The target was a PqqD family protein from Bdellovibrionota, possibly a single domain of it. Its site centred on an exposed β-strand, bordered by neighbouring strands on one side and helices on the other. The binder was a 123-residue nanobody, numbered sequentially along its chain. All structures and binding outcomes here were computed, not measured.

Target sequence: MNPKIKSNISWQRIEDEVLIMDTAYQKKAHSLNSTASFIWEHCNGTNSIEDIAKLLSDNYETNLAESTEDVKEVINQLKSFDLLESF

Starting nanobody: QVQLQESGGGLVQAGGSLRLSCAASGQTSDIVAMGWFRQAPGKEREFVALINLNGGSTYYADSVQGRFTISRDNAETTVYLQMNSLKPEDTAVYYCAARFKSNGEYVLGDYYWGQGTQVTVSS

Structure prediction before any mutation:
């Protein structure tokens, strides 16, 4: 499973946080913490959850098991907001 | 449940200045940050400036750093954008934004937008 941001989602990084634009009415956007922002930026359709977890673990000096759980939780939340392509 | 009212837009010559205001009213107790975004015709809405209401930290887009200053009124939930040394490239509709706190661990909050105020910079 390779998570991928929907092509119609606009977003930009502001310092350590990603801001995701909800383009439906341009009245709402989501701000992600630094961990979720890193994960978001690697949801490009070519990285598996395991790939993203390894990248996260290396970047934040955390163990791989913890990073894998963080990635899974973030992916689930992003899916609940309807921000990811179906897989 | 919250209303954002922008004011202060208008037509100005390049090199000039404008000051935008945004007042938040209604259920404002959960607002944790306020700021400004802008949208030029045919372009995506982009970040301009943000101020954190709990610590006063400010953040700016690179394109406006050193020219624009965001500030807030200590007595009210009102923010200002002082725009100096304006360029034609600053022409856009400027939207006030408020970020509300979130219960989620990974989502810090959601932004809501005002109606926008037009800024036009002529050469």
């Amino acid at each position: 499973m390779n998570p991928k941001i929907k092509s119609n989602i606009s977003w930009q990084r502001i310092e350590d946080e990603v801001l995701i634009m909800d383009t439906a009415y341009q009245k709402k956007a989501h701000s992600l913490n630094s961990t979720a922002s890193f994960i978001w930026e690697h949801c490009n359709g070519t990285n598996s959850i395991e790939d993203i977890a390894k990248l996260l673990s290396d970047n934040y000096e955390t163990n791989l098991a913890e990073s894998t759980e963080d990635v899974k939780e973030v992916i689930n939340q992003l899916k609940s907001f309807d921000l990811l392509e179906s897989f | 449940q919250v209303q954002l009212q922008e004011s202060g837009g208008g037509l100005v010559q390049a090199g000039g200045s404008l000051r935008l205001s945004c007042a938040a009213s209604g259920q404002t107790s959960d607002i944790v940050a306020m700021g400004w975004f802008r949208q030029a015709p045919g372009k995506e809405r982009e970040f301009v400036a943000l101020i954190n209401l709990n610590g006063g930290s400010t953040y700016y887009a690179d394109s406006v750093q050193g020219r624009f200053t965001i500030s807030r009124d200590n007595a009210e939930t009102t923010v200002y954008l002082q725009m100096n040394s304006l360029k034609p490239e600053d022409t856009a509709v400027y939207y006030c934004a408020a970020r509300f706190k979130s219960n989620g661990e990974y989502v810090l909050g959601d932004y809501y937008w005002g109606q926008g105020t037009q800024v036009t910079v002529s050469s």

At the start, CDR3 ran along the target's Lys27 to Asn33, pairing backbone to backbone. Framework residues Phe37 and Phe47 covered the target's Leu19, Met21 and Ile14, and Arg99 formed a salt bridge with its Glu17.

## Variant 1

Predicted binding after Y106R/G109W/D110G was reduced. The model could not place this variant reliably. In the starting CDR3, Tyr106 had rested against the target's Ala36, Glu73 and Val74, Gly109 had paired with its Ser31, and Asp110 had formed a salt bridge with its Lys28. Any of the swaps could have been responsible.

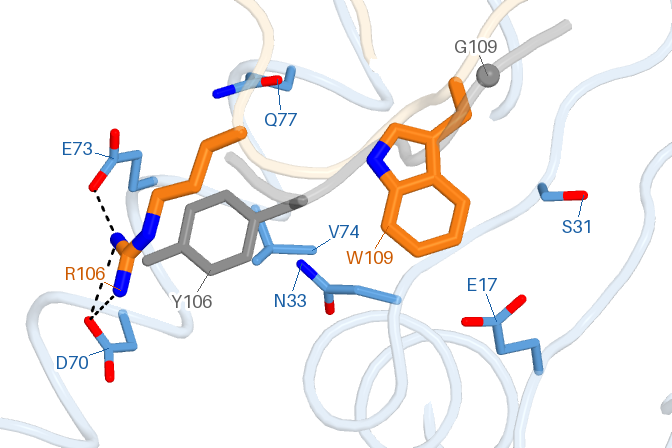
Y106R/G109W near the target's Ser31, Asn33 and Val74, with old side chains gray, new ones orange and target residues blue. These views use one predicted model apiece and draw its polar contacts as dashes; only those that persist from model to model count as bonds in the text.

## Variant 2

With Y59S/E105D, the binder was predicted to hold the target just as firmly. Ser59 in CDR2 kept the tyrosine's contact with the target's Glu15 and added a hydrogen bond. Asp105 kept the backbone hydrogen bond to the target's Asn33, which presumably depended little on side-chain length. The starting design remained the current lead.

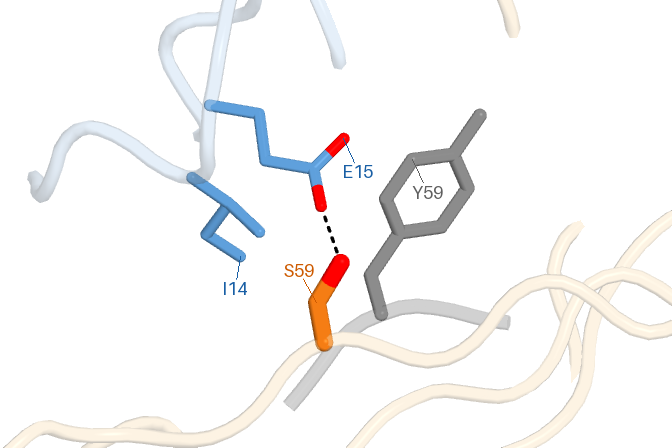
Y59S beside the target's Ile14 and Glu15.

## Variant 3

Y111G/Y112V was expected to leave the target more weakly held. No dependable binding mode emerged. Tyr111 had covered the target's Leu19 and Ala29 while pairing with the Ala29 backbone, whereas Tyr112 only grazed Lys27 and Lys28. The likelier cause was glycine at 111, which uncovers a hydrophobic patch and loosens the strand.

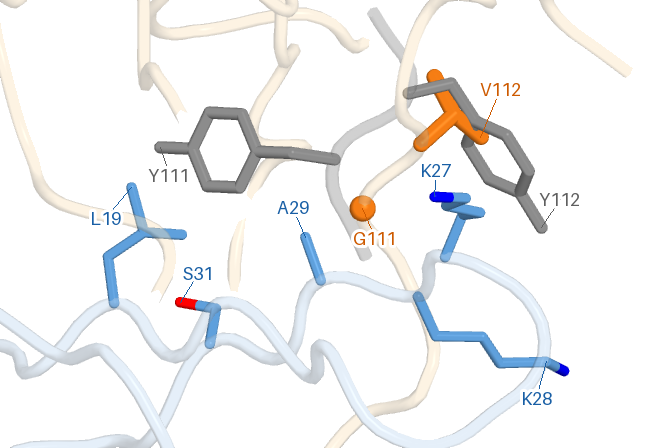
Y111G/Y112V near the target's Leu19, Lys28 and Ala29.

## Variant 4

The Y59D/Y106F variant was predicted to bind more weakly than the current lead, and its position on the target was uncertain. Phe106 lacked the hydroxyl suited to Tyr106's hydrogen bond with the target's Asp70. Asp59 put a negative charge where the tyrosine had touched the target's Glu15, so repulsion may also have contributed.

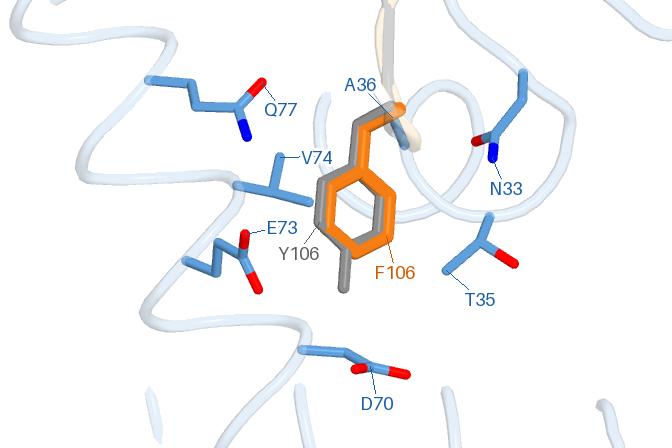
Y106F near the target's Asp70, Glu73 and Val74.

## Variant 5

Relative to the current lead, R99Q/Y106H/D110E made the modelled interaction weaker, again without a trustworthy placement. Neutral Gln99 could not reproduce the salt bridge to the target's Glu17. His106 offered the helices a smaller, more polar ring, and Glu110 lengthened the acid that had reached the target's Lys28 and His30. Their effects could not be separated.

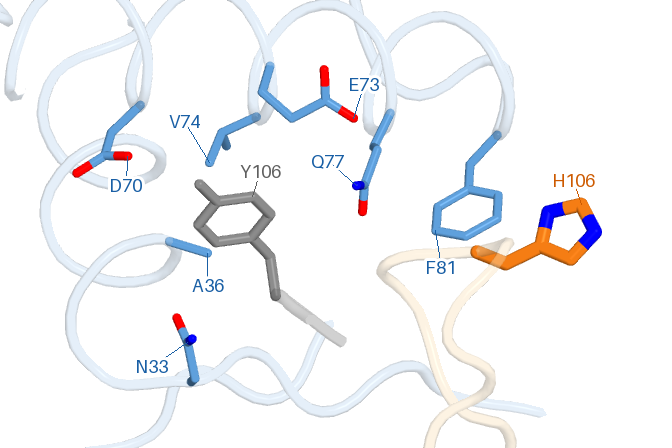
Y106H near the target's Ala36, Asp70 and Val74, with the variant laid onto the earlier design's pose.

## Variant 6

The L108M/D110T variant engaged the target about as strongly as the current lead in the prediction. Met108 kept leucine's backbone pairing with the target's Ser31 and most of its packing. Thr110 gave up the salt bridge but still touched the target's Lys28 and hydrogen-bonded to His30, suggesting that the charge was dispensable. Neither swap was kept.

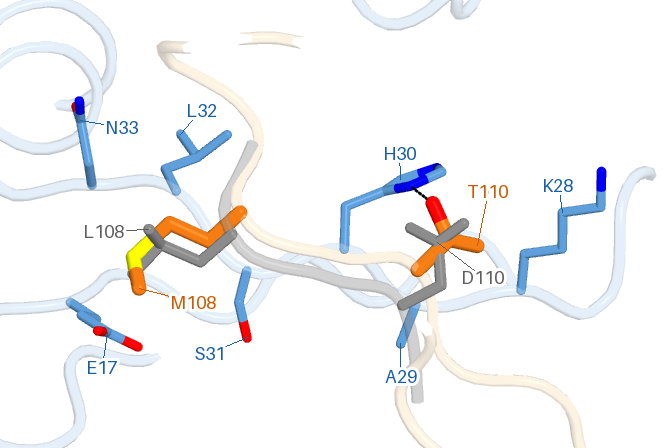
L108M/D110T along the target's Lys28, His30, Ser31 and Leu32.

## Variant 7

Computed binding after Y59F/G109P was reduced, and the complex could not be modelled with confidence. Gly109 had paired with the backbone of the target's Ser31. Proline has no amide hydrogen to donate and fits poorly within a paired strand, making it the likelier cause, although position 59, beside the target's Glu15, also lost its hydroxyl.

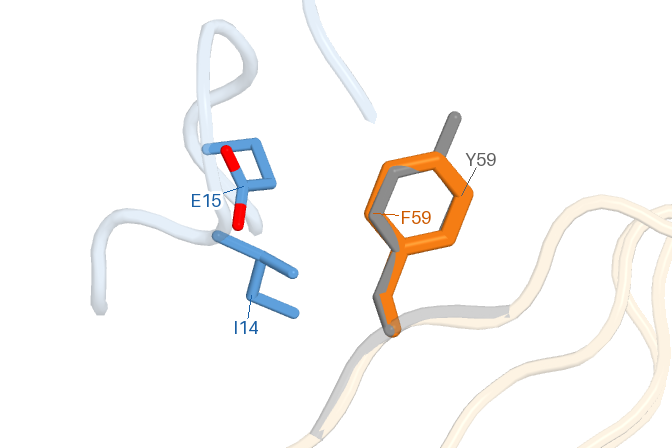
Y59F beside the target's Ile14 and Glu15, with the variant laid onto the earlier design's pose.

## Variant 8

With S102F/D110S, the binder was predicted to hold the target far more firmly. This became the current lead. Ser102 in CDR3 had made no lasting contact, but Phe102 lay across the target's Glu17, Ser31, Leu32 and Asn33. Ser110 kept the hydrogen bond to the target's His30 without the salt bridge.

The pose also shifted. Val107 replaced Tyr106 as the backbone partner of the target's Asn33, framework Glu44 reached its Thr23, and Tyr59 hydrogen-bonded to its Glu15. The surface buried by the new ring probably drove the gain, though that swap was not tested alone.

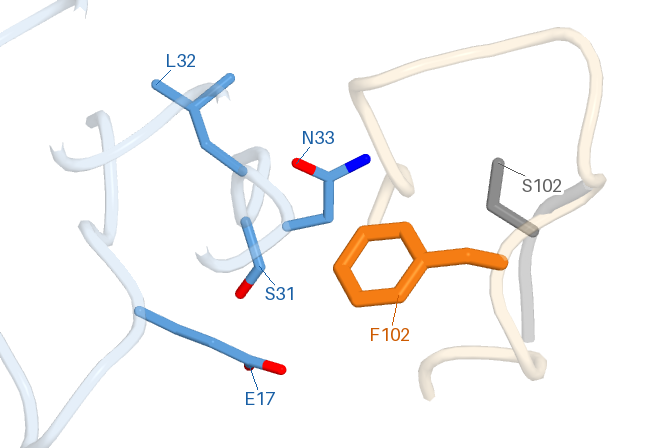
S102F against the target's Glu17, Ser31, Leu32 and Asn33, with the old binder laid onto the new pose.

## Variant 9

V107P/G109I/Y111W was expected to leave the target more tightly held, and all three swaps were carried forward. Pro107 kept the backbone bond to the target's Asn33 and lay against Val74 and Gln77, where valine had touched Ala36 and Gln77. Ile109 and Trp111 retained their predecessors' contacts. Proline can still accept a hydrogen bond through its carbonyl, and it may have usefully stiffened the loop.

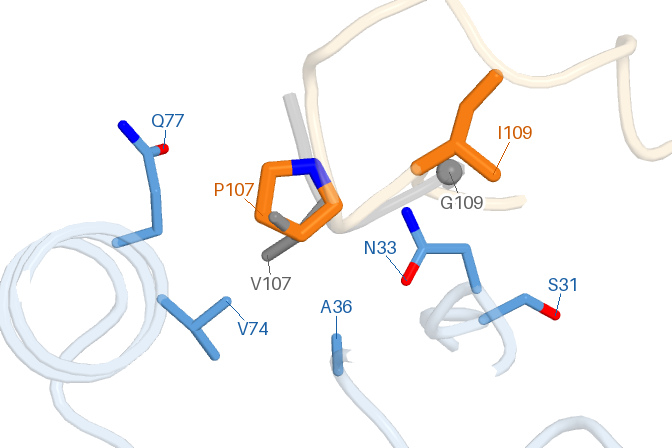
V107P/G109I near the target's Ser31, Asn33, Val74 and Gln77.

## Variant 10

The L50V/Y59F/F102H variant was predicted to bind far more weakly than the current lead. His102 lost all of phenylalanine's steady contacts, perhaps because the smaller, polar ring gained less from burial. Phe59 still touched the target's Ile14 and Glu15 but lost the hydrogen bond to Glu15. Val50 in CDR2, like leucine, only brushed Ile14.

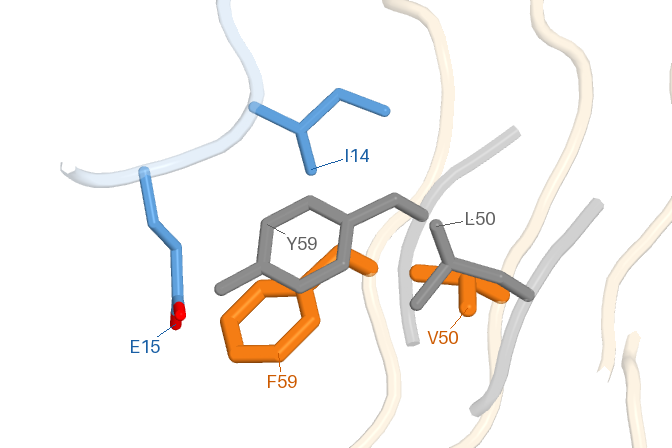
L50V/Y59F beside the target's Ile14 and Glu15.

## Variant 11

Relative to the current lead, Y59K/F102R/P107N made the computed interaction far weaker. No reliable placement was found. Charged or polar side chains replaced Tyr59 at the target's Ile14, Phe102 at its Leu32 and Pro107 at its Val74. The nearby acids Glu15 and Glu17 apparently could not compensate for the loss of nonpolar surface.

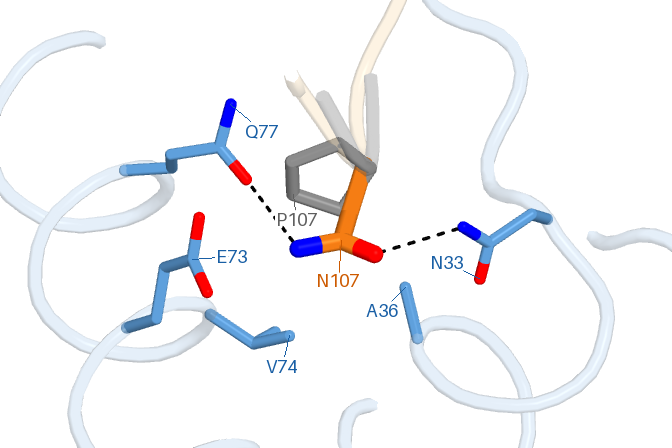
P107N near the target's Asn33, Val74 and Gln77.

## Variant 12

The F102I/P107S variant engaged the target less strongly than the current lead in the model. Ile102 reached only the target's Asn33, suggesting that the position needed a broad ring as well as hydrophobicity. Ser107 kept the backbone pairing with Asn33 and added a backbone hydrogen bond to the target's Gln77, but lost proline's packing against Val74 and Gln77.

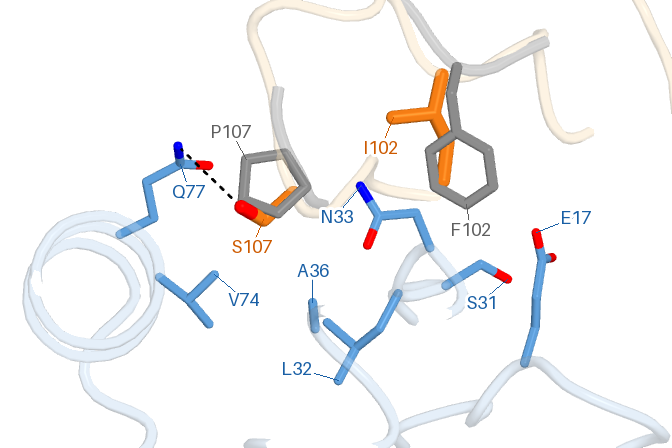
F102I/P107S near the target's Leu32, Asn33, Val74 and Gln77.

## Variant 13

Predicted binding after I109A/W111Y was essentially unchanged, so the current lead stood. Ala109 paired with the target's Ser31 as isoleucine had, and Tyr111 matched tryptophan's contacts with its Leu19, Ala29, His30 and Ser31. Extra bulk at these positions seemed unnecessary, which pointed indirectly to Pro107 as the source of the gain in variant 9.

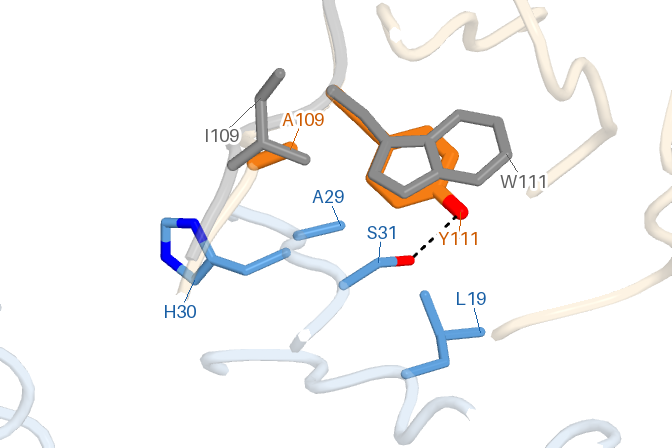
I109A/W111Y near the target's Leu19, Ala29, His30 and Ser31.

## Variant 14

With I109S/S110I, the binder was predicted to hold the target less firmly. Ser109 preserved the backbone pairing with the target's Ser31. Ile110 touched the target's Lys28 and His30 but could not make serine's hydrogen bond to His30. That loss was a plausible cause, since aspartate and threonine had also supplied the bond.

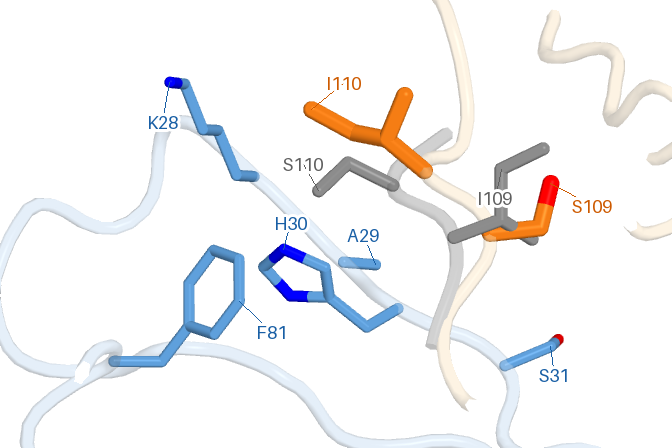
I109S/S110I along the target's Lys28, His30 and Ser31.

## Variant 15

L50F/Y106L was expected to leave the target much more weakly held. Phe50 made fuller contact with the target's Ile14 than leucine had. Leu106 only skimmed the target's Asn33 and Gln77, whereas tyrosine had rested against Gln77. These modest contact changes did not explain so large a drop.

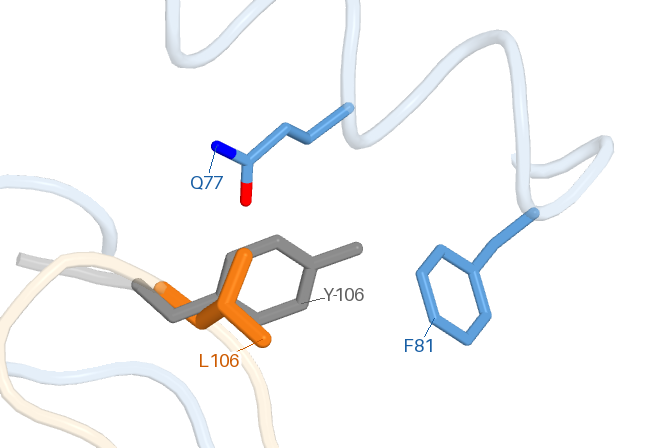
Y106L near the target's Gln77 and Phe81.

## Variant 16

The M34R/L108I variant was predicted to bind more strongly than the current lead, and both swaps were kept. Ile108 touched the target's His30, Leu32 and Phe81, just as leucine had in the shifted pose. Position 34 in CDR1 made no sustained target contact before or after. The contacts did not account for the gain, although β-branched isoleucine may have favoured the extended backbone.

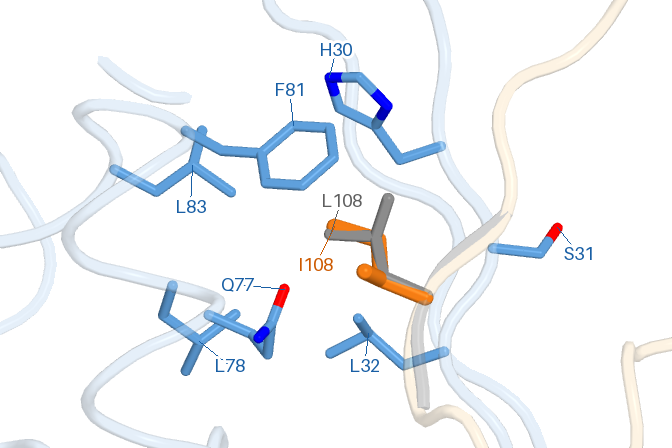
L108I near the target's His30, Leu32 and Phe81.

## What the target wants

Variant 16 was the best design overall, with a confidently modelled interface and far stronger predicted binding than the start. It carried M34R/S102F/V107P/L108I/G109I/D110S/Y111W.

Final nanobody: QVQLQESGGGLVQAGGSLRLSCAASGQTSDIVARGWFRQAPGKEREFVALINLNGGSTYYADSVQGRFTISRDNAETTVYLQMNSLKPEDTAVYYCAARFKFNGEYPIISWYWGQGTQVTVSS

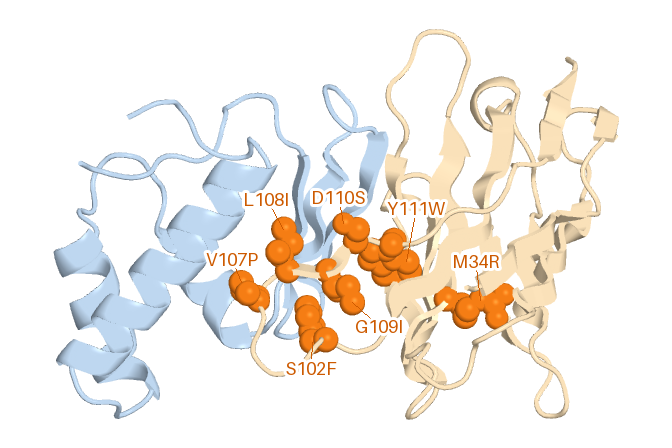
The whole final complex, with the target pale blue, the binder pale orange and side chains that differ from the start as orange spheres.

The predictions favoured a CDR3 whose backbone paired with the target's Ala29, Ser31 and Asn33, with nonpolar side chains anchoring it. They preferred phenylalanine at 102 over the target's Ser31 and Leu32, proline at 107 against its Val74 and Gln77, an aliphatic residue at 108 by its Leu32 and Phe81, and tyrosine or tryptophan at 111 over its Leu19 and Ala29. Position 110 suited a small hydrogen-bonding partner for His30, while 109 accepted alanine or isoleucine. Arg99 retained its salt bridge to the target's Glu17, and framework residues Phe37, Phe47 and Trp113 covered the adjoining strand surface.

The predictions argued against proline at 109, glycine at 111, a hydrophobic residue at 110, and histidine, arginine or isoleucine at 102. Every variant that replaced Tyr106, or removed the hydroxyl at 59, also fared worse. Because swaps always came in groups, these preferences remained inferences about individual positions.